# Side-chain swaps in a minibinder directed at a Uma2 family endonuclease

Target, a Uma2 family endonuclease from Bacteroidota (possibly a single domain): MELKIDRPPRTAMEVFRLLPEGTLCEVIENQLYMAPPPNEPHQKISFRLLLQLGNFITDKDLGEVRHSPYGVYLNEENAVEPDIFFVLKRNCGIIHKDGLHGAPDLIIEILSPSNKKHDTITKKLLYERFGVKEYWIVNPETREVIGYELVKGRYSEIAKAIGKLNSRLLDHEFSF

Starting binder, 77 residues: SAEEILKAAEKSLEYLKEYKGKLTERQRELTLALAALLLQQMFKADPKAKEKYEELAKKYPEEIKELEEFIERIKKQ

The predicted pose of the binder on its target:
Amino acid sequence: MELKIDRPPRTAMEVFRLLPEGTLCEVIENQLYMAPPPNEPHQKISFRLLLQLGNFITDKDLGEVRHSPYGVYLNEENAVEPDIFFVLKRNCGIIHKDGLHGAPDLIIEILSPSNKKHDTITKKLLYERFGVKEYWIVNPETREVIGYELVKGRYSEIAKAIGKLNSRLLDHEFSF
Amino acid sequence: SAEEILKAAEKSLEYLKEYKGKLTERQRELTLALAALLLQQMFKADPKAKEKYEELAKKYPEEIKELEEFIERIKKQ
Repeated sequence: MELKIDRPPRTAMEVFRLLPEGTLCEVIENQLYMAPPPNEPHQKISFRLLLQLGNFITDKDLGEVRHSPYGVYLNEENAVEPDIFFVLKRNCGIIHKDGLHGAPDLIIEILSPSNKKHDTITKKLLYERFGVKEYWIVNPETREVIGYELVKGRYSEIAKAIGKLNSRLLDHEFSF
Repeated sequence: SAEEILKAAEKSLEYLKEYKGKLTERQRELTLALAALLLQQMFKADPKAKEKYEELAKKYPEEIKELEEFIERIKKQ
């Protein structure tokens, strides 16, 4: 938190940039979305996926994996904090000290009770628009997984499963 | 730091008070959101946050009431 509180904020991005590190907040089409802390099922599934992704990506030297809170700046009206995301090695130039400046190659969002419509509709359209190659939605209570692949600028559903995340981008199936 | 977060939160409340009737609805909502998020962080960072919040409520009673109503509205959306 710094200085430039010399006038009321005019945009959601101005608010976002003023927030302390670690604040759970997103900006989508210049609207602020505040997130509650993740619950136990969310944390449990997030840890299991992150451990497997981290090991796989490191063993294969494929790029970088990160998790929230972590700012992903898509443009001046859109900044997100995806639960888990991956950046291909050739795309790692978008990694900056203050966050990601550009779209990750793969995003996993883990649902919470308050954000199901947000993740299944709003974020799907956003990530499609910004060129995220694979988008995965995970229900931590039922273990249902829905996956999308970007084909010629549009998402096509490539998977619907229980406890399995079969990534085409990574050519690997993660089980949880 | 906790002190910086508190100062920023108080500044946001000050703007709500000073600019009463002078902000667009959008600007007022953004300022309320900023205050809410900063206070949330203060409660995480400062073990004496409750006492400091009560002091702010004495100094900015109408603004804190408006803020609490704002928070309740967004929880129901």

The site comprised the target's proline-rich N-terminal loop, the helix bearing Ala12, Val15 and Leu18, and a following stretch that included Pro20, Asn30 and Met34. The binder met it mainly through helices 1 and 2. Nothing was measured; all structures and effects came from a prediction model. Each mutant was built on the running best, initially the starting binder.

(1) Tyr15Val and Leu34Trp were made together. Binder Tyr15 had packed along target Ile5 to Pro8 and hydrogen-bonded to that loop's backbone, while Leu34 had rested on target Val15 and Leu18. The predicted interface was far worse than that of the running best. No reliable pose emerged. Valine may have been too short or tryptophan too bulky, but the two effects could not be separated.

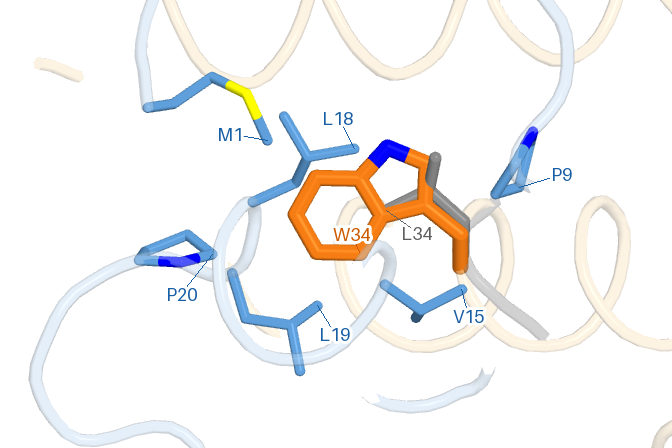
Leu34Trp overlaid on the earlier pose (old side chain gray, new orange), with target residues including Val15 and Leu18 in blue. Dashes in these pictures mark polar contacts in a single prediction; some don't hold up in repeat predictions, and the text doesn't count them.

(2) Tyr19His changed a helix 1 residue that lay against target Pro8. The mutant was predicted to be a much weaker binder. The model could not place it with confidence. Aromatic rings stack well on proline, and the smaller, more polar histidine probably covered Pro8 less effectively.

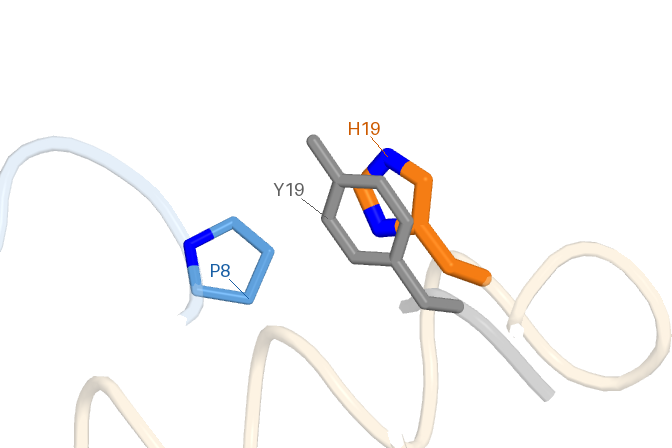
Tyr19His beside target Pro8.

(3) Leu30Ser altered a helix 2 residue that touched target Pro9, Arg10, Thr11, Ala12 and Val15. Carrying it, the binder was expected to attach far less firmly. Again no dependable pose was found, plausibly because a small polar side chain could not replace leucine's broad nonpolar contact.

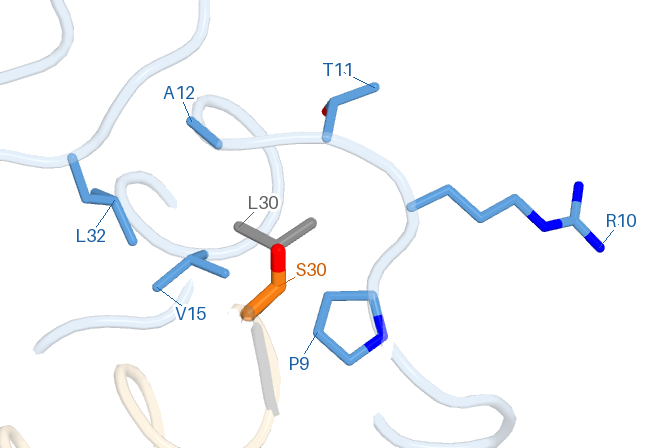
Leu30Ser overlaid on the earlier pose, near target Pro9 to Ala12 and Val15.

(4) Leu34Gln replaced the binder leucine lying on target Val15 and Leu18. The model suggested that this mutant bound about as avidly as before, and it was not retained. Gln34 kept both contacts and added target Pro9, while binder Thr31, Leu37 and Leu38 reached target Pro9, Cys25 and Leu19, respectively. Glutamine's flexible chain apparently fitted leucine's space, and the added packing may have offset its polarity.

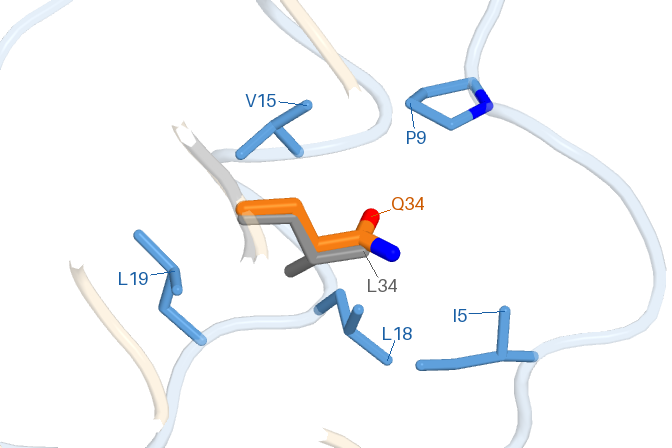
Leu34Gln with target Pro9, Val15 and Leu18.

(5) Arg26Phe exchanged a helix 2 residue that hydrogen-bonded to target Asn30, including its backbone. The modelled interface improved, and the mutant became the running best. Phe26 packed against Asn30 without hydrogen bonds. Exposed polar contacts compete with water, so a nonpolar ring covering this spot may have been worth more.

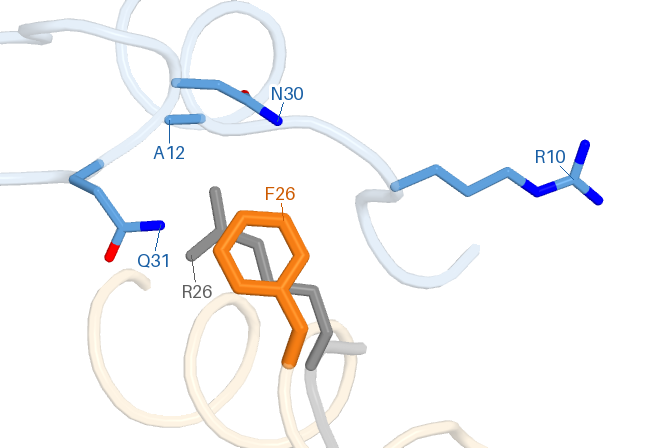
Arg26Phe near target Arg10, Ala12 and Asn30.

(6) Ser1Gly changed the binder's first residue, which had no persistent target contact. The mutant was predicted to be neither stronger nor weaker and was set aside. Gly1 also made no lasting contact, which probably explained the indifference.

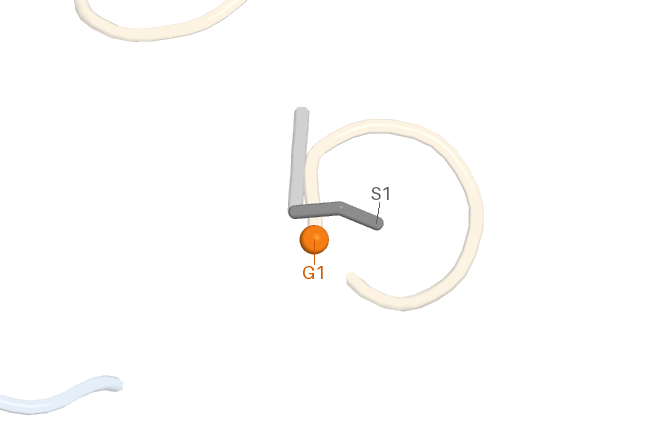
Ser1Gly, with no target residue close enough to draw.

(7) Phe26His replaced the binder ring resting on target Asn30. With this swap, attachment was computed to be less firm. His26 hydrogen-bonded to the Asn30 backbone, but binder Leu30 lost target Pro9 and Arg10. Both histidine and arginine had now offered a hydrogen bond and fared worse than phenylalanine, suggesting that nonpolar packing mattered more here.

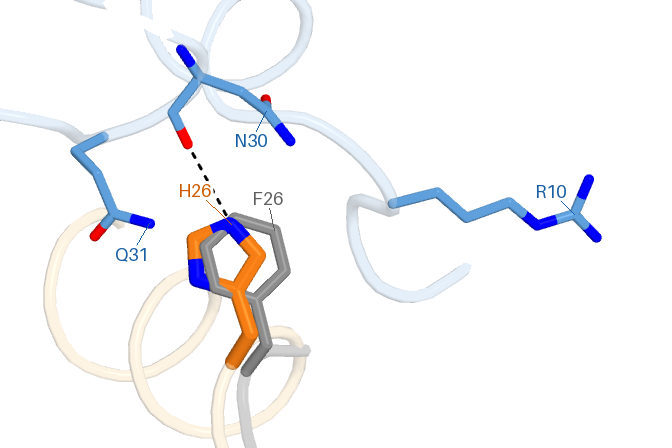
Phe26His near target Arg10, Asn30 and Gln31.

(8) Gln27Glu altered a helix 2 residue that only grazed target Pro9 and Arg10. The mutant was expected to bind more avidly and became the running best. Glu27 touched the same pair just as lightly, so contacts did not explain the gain. Attraction between its negative charge and Arg10 was one possibility.

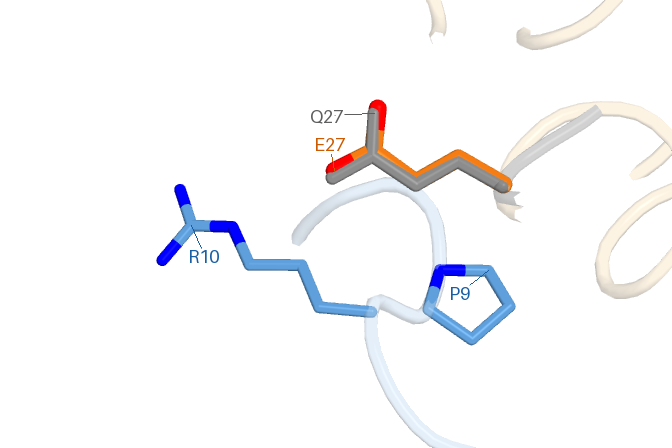
Gln27Glu beside target Pro9 and Arg10.

(9) Leu38Phe enlarged a helix 2 residue that packed against target Pro20. The predicted interface was poorer than that of the running best. Phe38 kept Pro20 and reached target Leu3, but binder Ile5 lost Pro20 and binder Ile74 lost target Met34. The ring may have shifted the binder, gaining one contact at the expense of others.

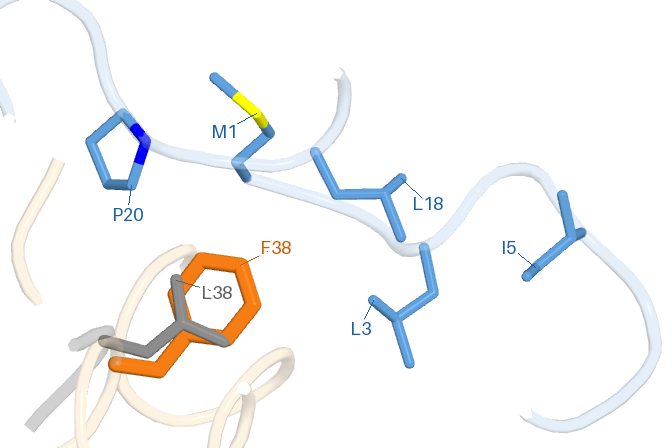
Leu38Phe with target Leu3, Leu18 and Pro20.

(10) Tyr15Trp and Ile74Tyr were introduced together. Binder Tyr15 had lain along target Ile5 to Pro8, with hydrogen bonds to the backbone, and Ile74 in helix 4 had touched target Met34. The mutant was predicted to be the stronger binder, and both swaps were carried forward. Trp15 gave up the hydrogen bonds but extended its packing to target Leu3 and Pro9, and binder Lys11 also reached Leu3. Tyr74 kept its packing on Met34 and added a hydrogen bond to that residue's backbone. Either swap, or both, could have produced the gain.

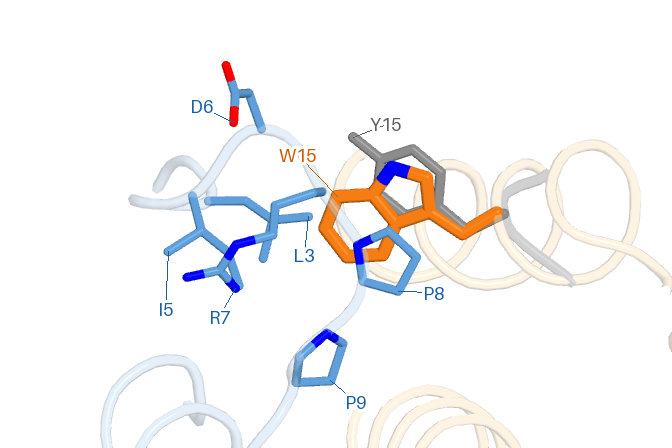
Tyr15Trp against target Leu3 and Ile5 to Pro9.

(11) Leu30Arg replaced the binder leucine that spanned target Pro9 to Ala12 and Val15. Carrying it, the binder was modelled as attaching much less firmly. Arg30 lost Pro9 and Arg10 and formed hydrogen bonds to target Asn30. Binder Phe26 lost Asn30, and binder Phe70 lost target Met34. The long, charged side chain seemed to have left part of leucine's seat empty while displacing its neighbor.

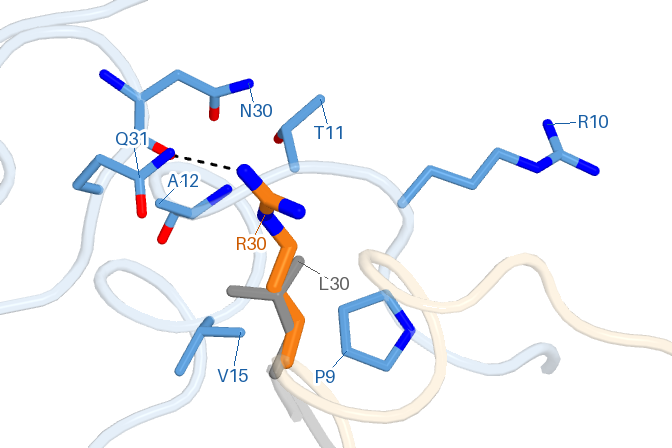
Leu30Arg with target Pro9 to Ala12, Val15 and Asn30.

(12) Glu4Arg reversed the charge of a helix 1 residue that touched target Met1 and hydrogen-bonded to its backbone. Predicted binding was essentially unchanged, and the swap was not kept. Arg4 retained the packing without the hydrogen bond, suggesting that this bond to the chain's end contributed little.

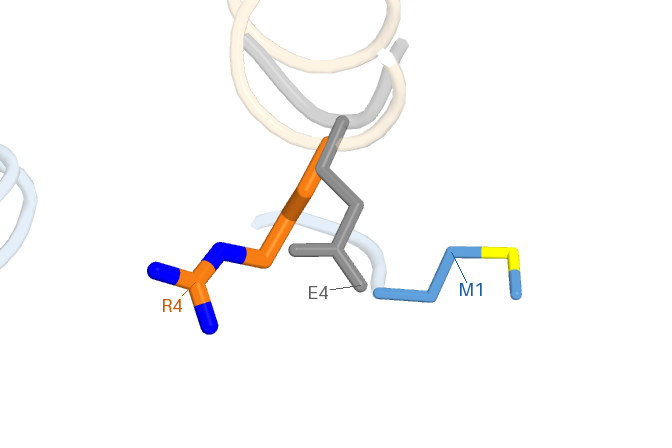
Glu4Arg beside target Met1.

(13) Leu23Trp and Leu30Phe were combined. Binder Leu23, in a loop, had touched target Pro8, and Leu30 had covered target Pro9 to Ala12 and Val15. The computed interface was worse than that of the running best. Both rings kept these partners, and binder Glu27 formed a salt bridge with target Arg10. However, binder Phe26 lost target Asn30, and binder Leu37 lost target Thr23 and Cys25. Added bulk may have unseated helix 2, although neither swap could be singled out.

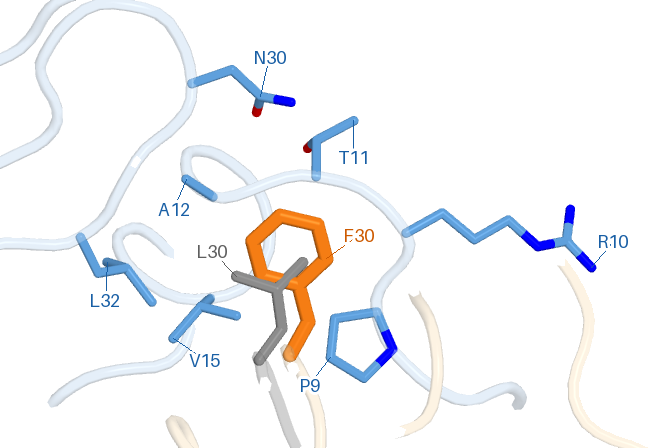
Leu30Phe with target Pro9 to Ala12, Val15 and Asn30.

(14) Leu30Glu placed an acid where the binder's leucine had met target Pro9 to Ala12 and Val15. The mutant was predicted to be the weaker binder. Glu30 touched only Ala12, and a new contact between binder Phe26 and target Thr11 apparently did not compensate. As with serine and arginine, a polar side chain seemed unable to reproduce leucine's packing.

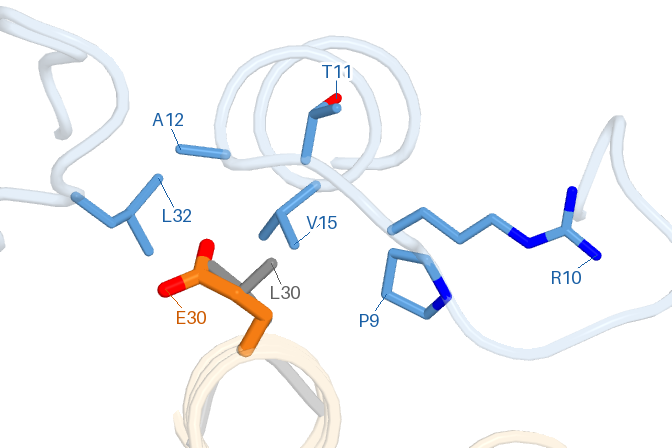
Leu30Glu near target Pro9 to Ala12 and Val15.

(15) Ala8Leu enlarged a helix 1 residue in contact with target Leu3. The binder was expected to attach with about equal firmness, and the running best stood. Leu8 touched target Leu18 instead, so one nonpolar contact had perhaps simply replaced another.

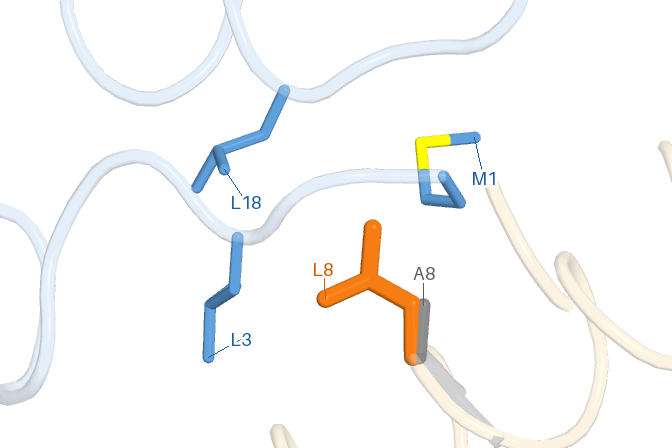
Ala8Leu with target Met1, Leu3 and Leu18.

(16) Leu34Ile changed the branching of a binder residue that by then touched target Pro9, Val15 and Leu18. With this swap, the binder was predicted to bind far less avidly. Ile34 lost Leu18, while binder Ile5 and Leu37 lost target Pro20 and Cys25, respectively. Because glutamine had been tolerated, shape probably mattered more than hydrophobicity: isoleucine branches next to the backbone, whereas leucine and glutamine branch farther out.

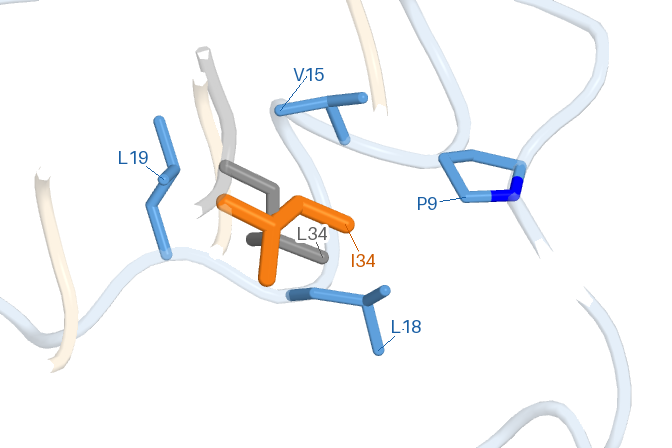
Leu34Ile with target Pro9, Val15, Leu18 and Leu19.

The best design overall was mutant 10, which carried Tyr15Trp, Arg26Phe, Gln27Glu and Ile74Tyr. Its interface was modelled with confidence and predicted to be far better than the starting one.

Final binder: SAEEILKAAEKSLEWLKEYKGKLTEFERELTLALAALLLQQMFKADPKAKEKYEELAKKYPEEIKELEEFIERYKKQ

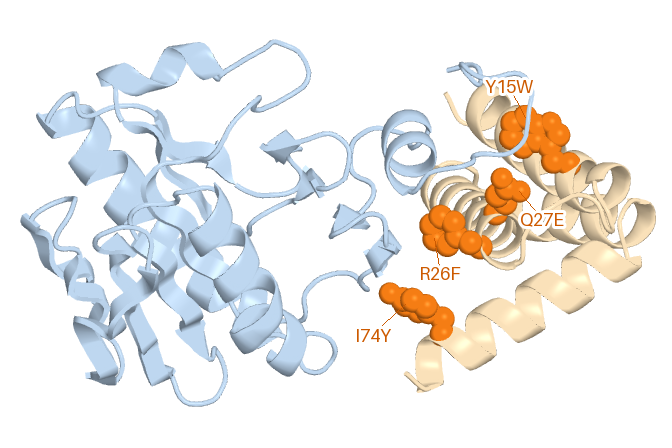
The final complex, with the target pale blue, the binder pale orange and side chains differing from the start shown as orange spheres.

Overall, the predictions favored close, largely nonpolar packing on this target. Binder helix 1 did best with large aromatics along the N-terminal loop: Tyr19 on target Pro8 and, subject to its being tested only in a pair, Trp15 across target Leu3 and Ile5 to Pro9. In helix 2, the preferred residues were Phe26 on target Asn30, an acid at 27 near target Arg10, Leu30 across target Pro9 to Ala12 and Val15, Leu34 (or glutamine) reaching target Leu18, and Leu38 on target Pro20. Binder Leu37, Phe70 and Tyr74 gathered around target Met34, although none was varied alone. Binder positions 1, 4 and 8 were indifferent to the swaps tried. The predictions argued against histidine at 19, polar or charged residues at 30, isoleucine at 34, phenylalanine at 38, paired bulky rings at 23 and 30, and trading the packing at 26 for a hydrogen bond.